User: The target is a glutaredoxin domain-containing protein.

Target sequence: MNFLIYGKNNCPFCEMAKQLLTQREKSFNYLTLNEDYSLDHVQDVITAKTGVPPRTFPQILVQKGDEDYVYVGGFDQLREYMAQIAE

Starting nanobody, numbered sequentially: ELQLVESGGGLVQAGGSLTVSCAASGFTFSDFLMGWSRQAPGKERELVAAIADESLTYYADTVKGRFTISRDNAKNTLYLQMNSLKPEDTAMYYCAAYDREVELSFREDNVYWGQGTQVTVSG

In silico complex, binder last:
């Protein structure tokens, strides 16, 4: 499985998301606002997945194998997701 | 009601050490992600370190291995121990409180800042 994080610079919750995934030995790609994507892009992606535009950072998705990305949410939702899949 | 008061800044020689502190009041301290950011003249404020709990911390690459963030939830106090200080560490250091239940907004409306404490490192 591979995580995708839409984040930005100077974002504590974004950095905490990366630290959590690193500690749990999970792979991820991290995208930085205005370097790798625009605000409009992440709003479109998340709205397509959830039906509502995002308002906060980070925005996190997960892909299992070759499946489509599934929306996880922000940092607190990532922590809940990681607890649910813990062995 | 929420207040963050930094202290412990000052003038220090390169290679020296300094601890800055942040006294917090007006909120349940243990519920917040806490952090230190710094701003040098003419530069943007940058995140230096953050702590959710003892097992989950973040450090900027420029300070990793030299700075240690810690918190004492019984005293509602955040600390930053700064070792091996360099002139490049000269900045105003700000305490920040981030509400864990209200994520960082696109406008950063859920970040509370202290007034800052100046750290000046002379070569």
């Amino acid at each position: 499985m591979n995580f995708l994080i839409y984040g930005k610079n100077n974002c504590p919750f974004c950095e905490m998301a990366k630290q959590l995934l690193t500690q749990r030995e999970k792979s991820f790609n991290y995208l930085t606002l205005n370097e790798d994507y625009s605000l409009d892009h992440v709003q479109d992606v998340i709205t397509a997945k959830t039906g509502v535009p995002p308002r906060t950072f980070p925005q996190i998705l997960v892909q299992k194998g070759d499946e489509d990305y599934v929306y996880v949410g922000g940092f607190d939702q990532l922590r809940e997701y990681m607890a649910q899949i813990a062995e | 009601e929420l207040q963050l008061v930094e202290s412990g800044g000052g003038l220090v020689q390169a290679g020296g050490s300094l601890t800055v502190s942040c006294a917090a009041s007006g909120f349940t301290f243990s519920d917040f992600l806490m952090g230190w950011s710094r701003q040098a003249p003419g530069k943007e404020r940058e995140l230096v370190a953050a702590i959710a709990d003892e097992s989950l911390t973040y450090y900027a690459d420029t300070v990793k291995g030299r700075f240690t963030i810690s918190r004492d939830n019984a005293k509602n106090t955040l600390y930053l121990q700064m070792n091996s200080l360099k002139p490049e560490d000269t900045a105003m250091y700000y305490c920040a409180a981030y509400d864990r239940e209200v994520e960082l907004s696109f406008r950063e409306d859920n970040v509370y800042w202290g007034q800052g404490t100046q750290v000046t490192v002379s070569g």

All structures and binding outcomes here are computed rather than measured.

Consider I51E/E103K in the binder. Does it raise, lower or preserve binding?

Reply: It preserves predicted binding, so the starting design stays the reference. In CDR2, I51 only grazes target M16, and E51 makes no steady contact. In CDR3, position 103 trades glancing contacts with target T56 and F57 for one with R55. Both sites seem peripheral enough to tolerate a change of charge.

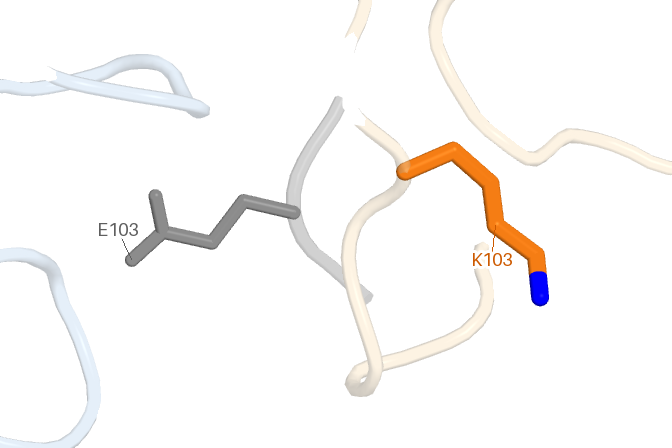
E103K is overlaid with the old side chain gray and the new orange; target residues, blue elsewhere, are too distant to appear. Throughout, dashed lines are the polar contacts of just the one model drawn; the description keeps to bonds found in a majority of the models.

User: Is Y98G/R100N a gain-of-affinity variant?

Reply: No, predicted affinity falls. In the reference, both CDR3 residues rest against target F13, and Y98 also covers P12. The variant has no reliable pose, so losing the aromatic ring is only a plausible cause.

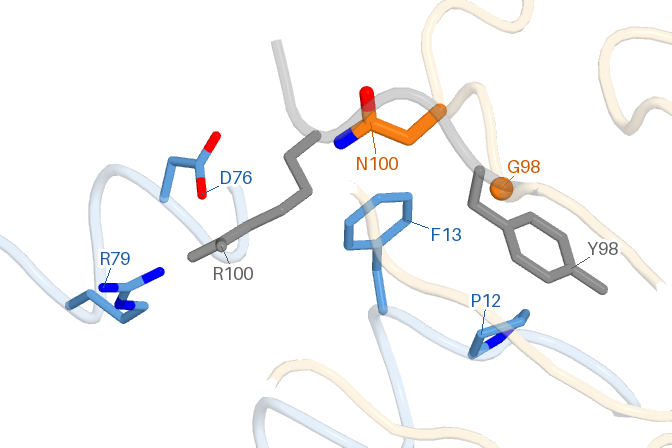
Y98G/R100N is laid onto the earlier pose beside target P12, F13, D76 and R79.

User: Does A52D/S105Y impair binding?

Reply: No, predicted binding improves, and this becomes the reference. In CDR2, A52 only brushes target M16, whereas D52 meets M16 and F75 and forms a salt bridge with R79. Binder E54 also pairs with that arginine. In CDR3, Y105 replaces a marginal serine and spreads across target L39 and P54 through F57. Either substitution could be responsible.

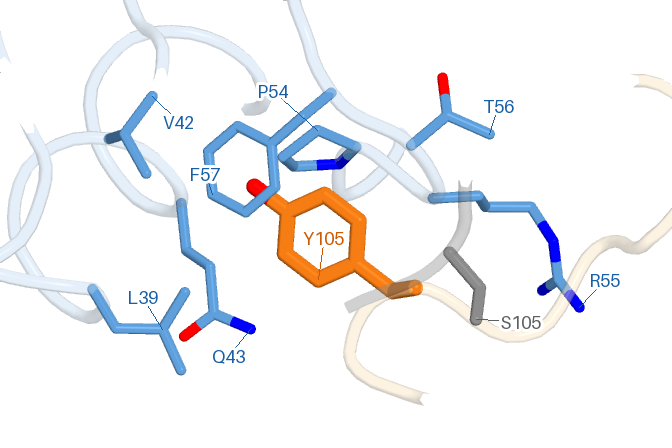
S105Y is shown with target L39, V42, Q43 and P54 through F57.

User: Where does V102A/Y105S stand relative to the reference?

Reply: About level in the predictions, so the reference stays. Binder position 102 remains marginal near target T56, while S105 gives up all the tyrosine's packing. This suggests that A52D matters more in the preceding gain, although V102A clouds the comparison.

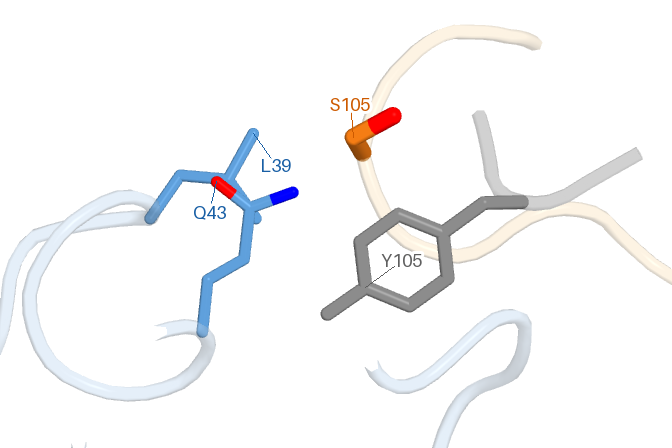
Y105S is overlaid near target L39 and Q43.

User: Does Y58K/Y98L raise, lower or preserve binding?

Reply: It lowers predicted binding sharply. The binder loses two rings: Y58 in CDR2, against target E15, and Y98, against target P12 and F13. Without a dependable pose for the variant, contacts cannot show which loss matters.

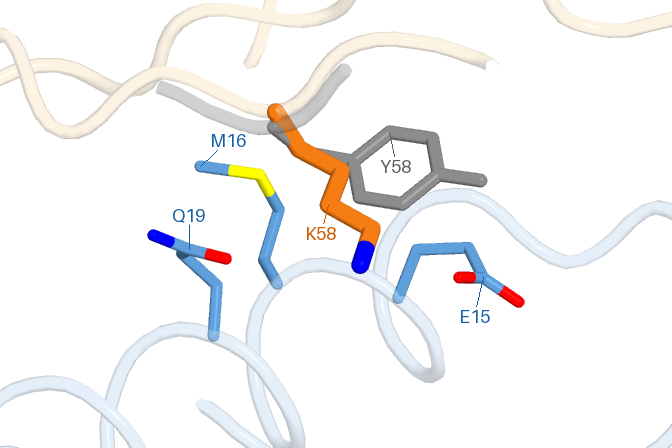
Y58K is shown with target E15, M16 and Q19.

User: Does Y58A/R107G gain affinity?

Reply: Yes, predicted affinity improves, and both substitutions carry forward. A58 still touches target E15, and framework L47 gains a backbone hydrogen bond to target N10. CDR3 position 107 has no steady contact before or after. A smaller residue at 58 may let the binder settle against the target helix, though its effect is not isolated.

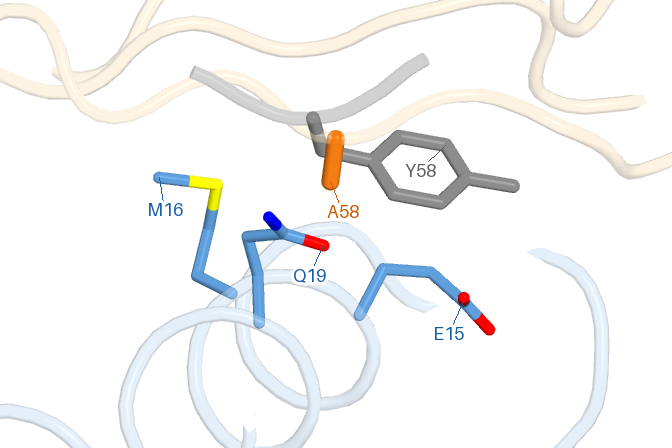
Y58A is shown with target E15, M16 and Q19.

User: Does T57A/D99S/V102P/L104M impair binding?

Reply: No, modelled binding improves, making this the reference. Binder positions 57 and 99 stay marginal or out of contact, but two previously loose CDR3 positions engage. P102 meets target K8 and forms a backbone-to-backbone hydrogen bond with F57. M104 forms another with target R55 and nestles against L39, V42 and P54 through F57. Proline may stiffen the loop while flexible methionine fits the largely nonpolar patch, but the four substitutions share the credit.

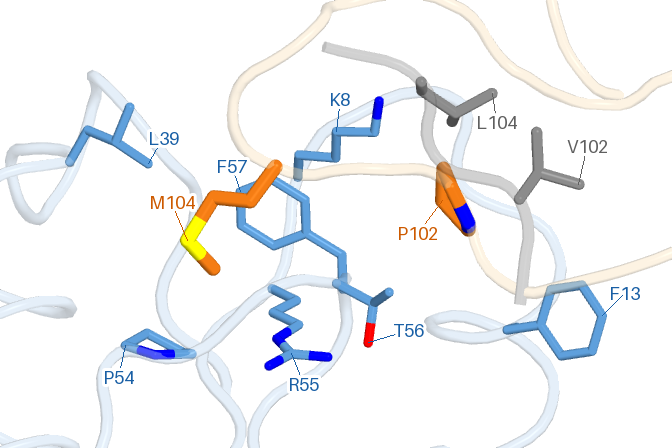
V102P/L104M is overlaid near target K8, F13, L39 and P54 through F57.

User: Where does A50Y/M104W stand against the reference?

Reply: Far behind in predicted binding. In CDR2, A50 sits against target M16; Y50 also hydrogen-bonds to that residue's backbone and reaches F75. W104 loses target V42, T56 and the backbone bond to R55. The pose shifts, and binder L47 loses its bond to target N10, suggesting that the added bulk does not fit.

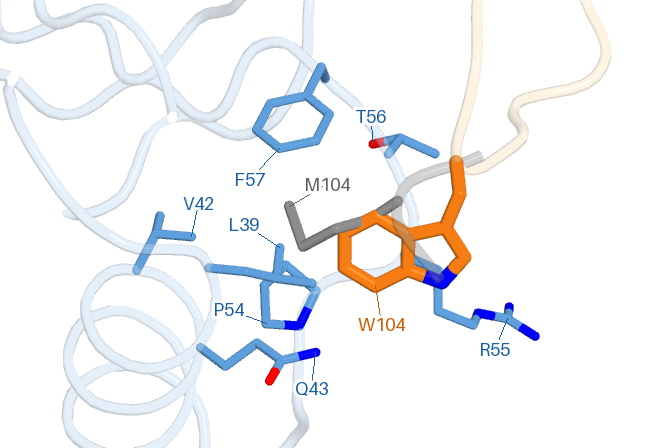
M104W is shown with target L39, V42, Q43 and P54 through F57.

User: Consider A58Y/Y105S. Does binding rise, fall or hold?

Reply: It is predicted to fall. A58 now touches target E15, M16 and Q19, whereas Y58 reaches only E15, and binder L47's bond to target N10 disappears. S105 loses target L39 and a hydrogen bond to Q43. Since Y105S is tolerated in an earlier variant, bulk at 58 is the likelier cause.

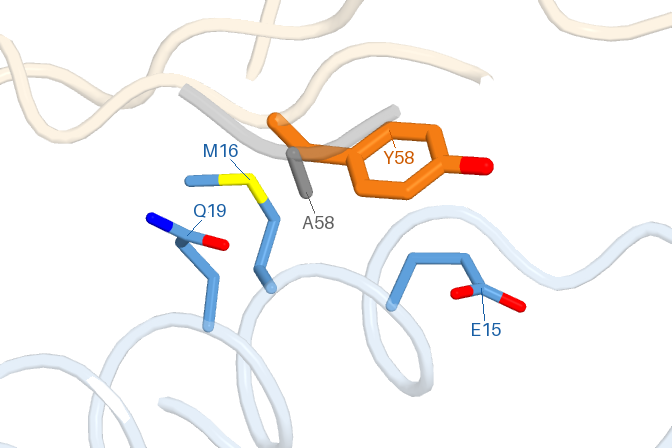
A58Y is shown with target E15, M16 and Q19.

User: Is D53V/E54I a gain-of-affinity variant?

Reply: No, it reduces predicted affinity. Both acidic CDR2 residues form salt bridges with target R79. Their nonpolar replacements cannot pair with that charge and make almost no contact, which probably explains the loss.

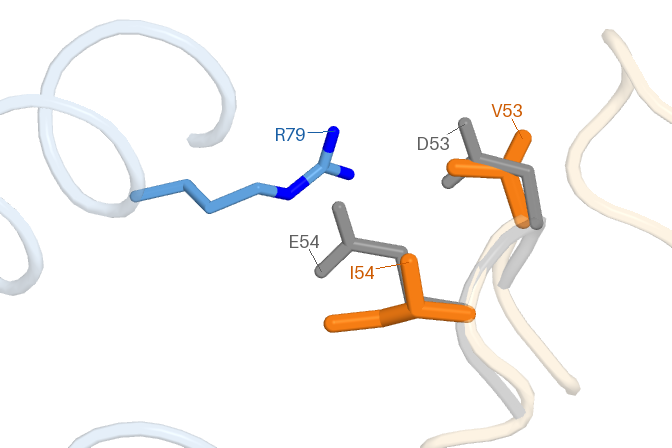
D53V/E54I is shown with target R79.

User: Does A57Y/A58T impair binding?

Reply: Yes, predicted binding is severely impaired. Position 57 still only skims the target, while T58 keeps target E15 and M16 but loses Q19. The pose shifts, and binder E101 leaves target F13. Larger residues here may disturb how the binder sits on the helix.

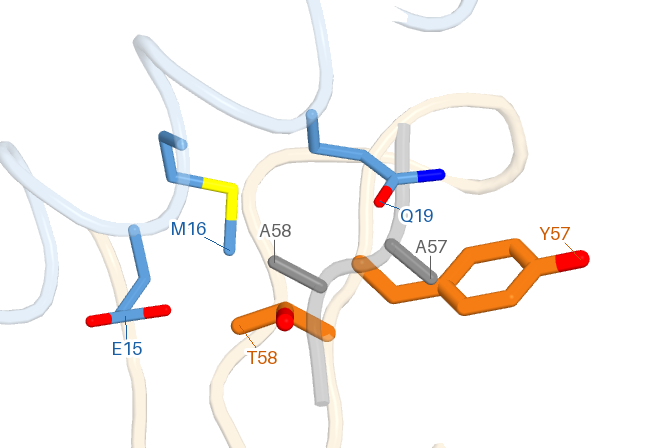
A57Y/A58T is shown with target E15, M16 and Q19.

User: How does A50V/R100L/E103Q/M104W compare with the reference?

Reply: It falls behind in predicted binding. V50 adds target P12, L100 settles on target F13, and position 103 stays peripheral. W104 hydrogen-bonds to the target backbone but loses V42 and P54, while binder E101 loses its hydrogen bond to target T56. Tryptophan may suit the patch less well than methionine, though it never appears as a lone substitution.

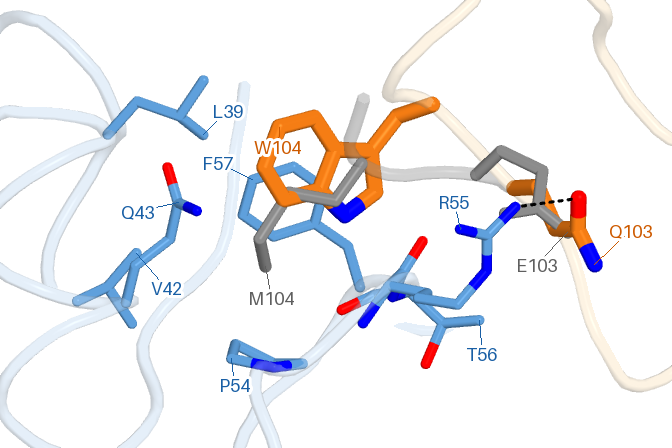
E103Q/M104W is shown with target L39, V42, Q43 and P54 through F57.

User: Consider A58Y/M104L. Does it raise, lower or preserve binding?

Reply: It lowers computed binding. L104 keeps all of methionine's contacts except target V42. Y58 again loses target M16 and Q19, and binder L47 again loses its bond to target N10. That repetition points toward A58Y without clearing M104L.

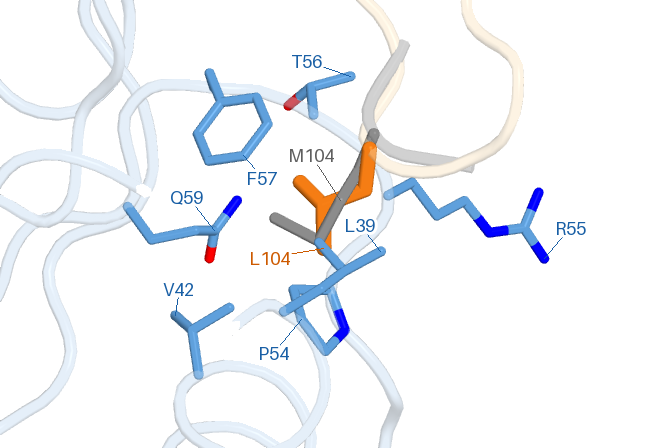
M104L is shown with target L39, V42, P54 through F57 and Q59.

User: Does D52H/D53S gain affinity?

Reply: No, expected affinity drops. H52 keeps target M16 and adds F75 and R79, but S53 loses the salt bridge to R79. Extra packing apparently does not make up for removing two negative charges near this arginine.

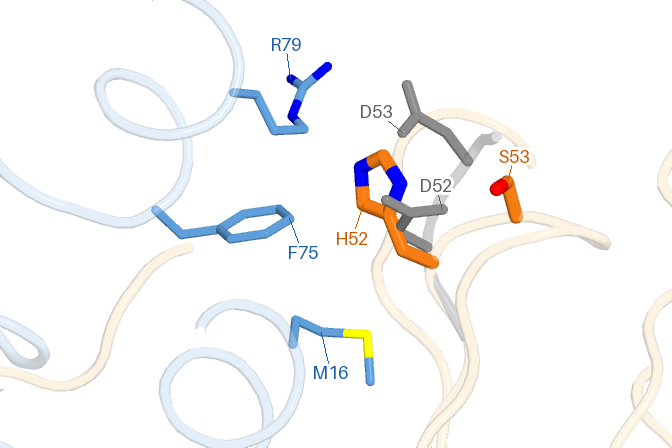
D52H/D53S is shown with target M16, F75 and R79.

User: Does Y98V/E101L impair binding?

Reply: Yes, predicted binding suffers greatly. V98 still touches target P12 and F13. In CDR3, E101 lies against target F13 and hydrogen-bonds to T56 and the F75 backbone; leucine's side chain cannot make such bonds and finds no steady contact. Binder P102 also loses target K8 and F57, suggesting that the glutamate anchors the loop.

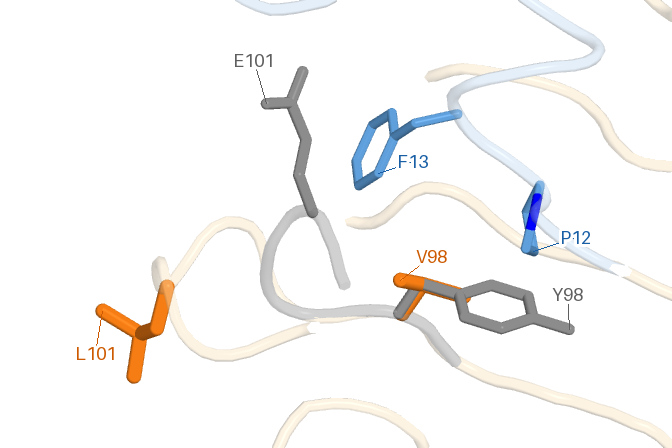
Y98V/E101L is overlaid near target P12 and F13.

User: Where does L33V/I51V/E101D/E103A stand?

Reply: Behind the reference, as modelled. V33 in CDR1 keeps target F13 and M16, and binder positions 51 and 103 remain marginal. D101 retains the charge but loses the glutamate's contacts. Aspartate is one carbon shorter, so reach probably matters.

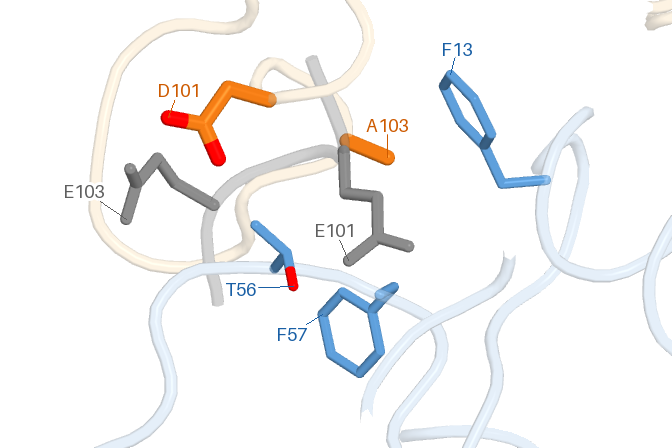
E101D/E103A is overlaid near target F13, T56 and F57.

User: Does L56V/E101V raise, lower or preserve binding?

Reply: It lowers predicted binding. In CDR2, L56 spans target M16, Q19 and L20, while the shorter valine reaches only M16. V101 loses the glutamate's hydrogen bonds, the pose shifts, and binder P102 again separates from target K8 and F57. Both substitutions may contribute.

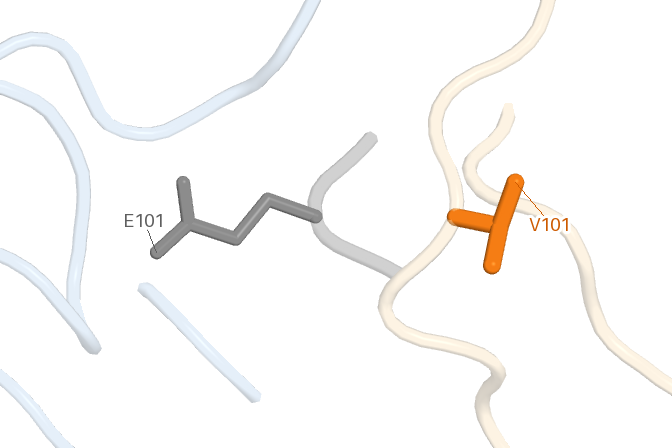
E101V is overlaid with no target residue near enough to draw.

User: Is A50V/A58Q a gain-of-affinity variant?

Reply: No, predicted affinity drops steeply. V50 keeps target M16 and adds P12, while Q58 hydrogen-bonds to target Q19 but loses M16. These contacts do not explain so large a drop, though crowding against the helix is possible.

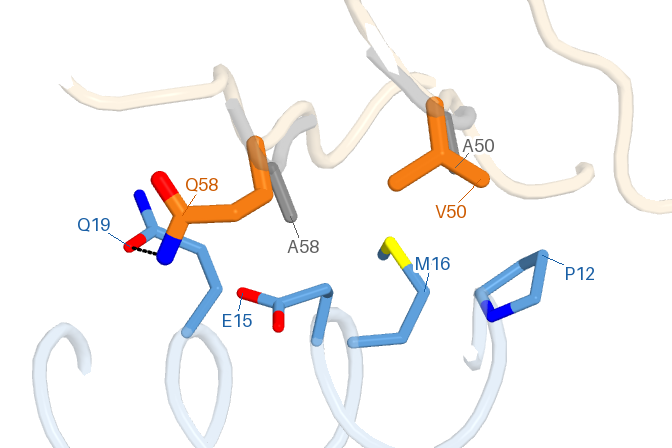
A50V/A58Q is shown with target P12, E15, M16 and Q19.

User: Which design is best overall, and what does this target want from a binder?

Reply: The best carries A52D/T57A/Y58A/D99S/V102P/L104M/S105Y/R107G. It is predicted to bind far better than the start, with a confidently modelled interface.

Final sequence: ELQLVESGGGLVQAGGSLTVSCAASGFTFSDFLMGWSRQAPGKERELVAAIDDESLAAYADTVKGRFTISRDNAKNTLYLQMNSLKPEDTAMYYCAAYSREPEMYFGEDNVYWGQGTQVTVSG

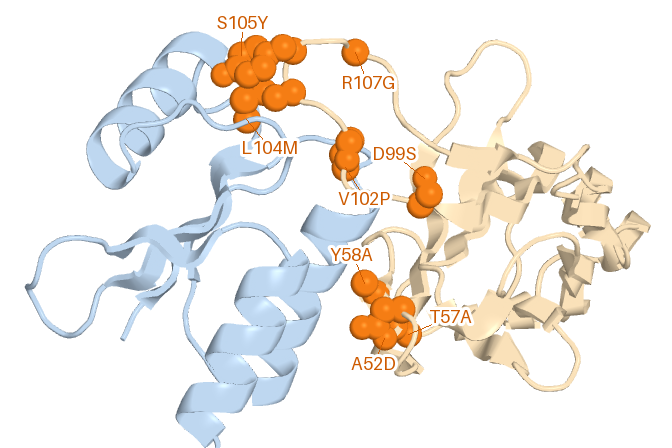
The final complex shows the target in pale blue, the binder in pale orange and the substituted side chains as orange spheres.

In CDR3, the predictions favor glutamate at 101 to reach target T56 and the F75 backbone, with P102 and M104 bonding to the backbone of target F57 and R55. Methionine also covers target L39 and V42. Binder Y98 covers target P12 and F13, and every variant replacing it fares worse, whereas Y105 seems less essential.

In CDR2, they favor acidic residues at 52 through 54 near target R79, leucine at 56, and alanines at 50 and 58 against the helix bearing target M16. Binder L33 and L47 complete that face.

They disfavor enlarging binder positions 50 or 58, removing the CDR2 acids, shortening E101 or making it nonpolar, and placing tryptophan at 104. Because every variant combines substitutions, these preferences for individual positions remain inferences.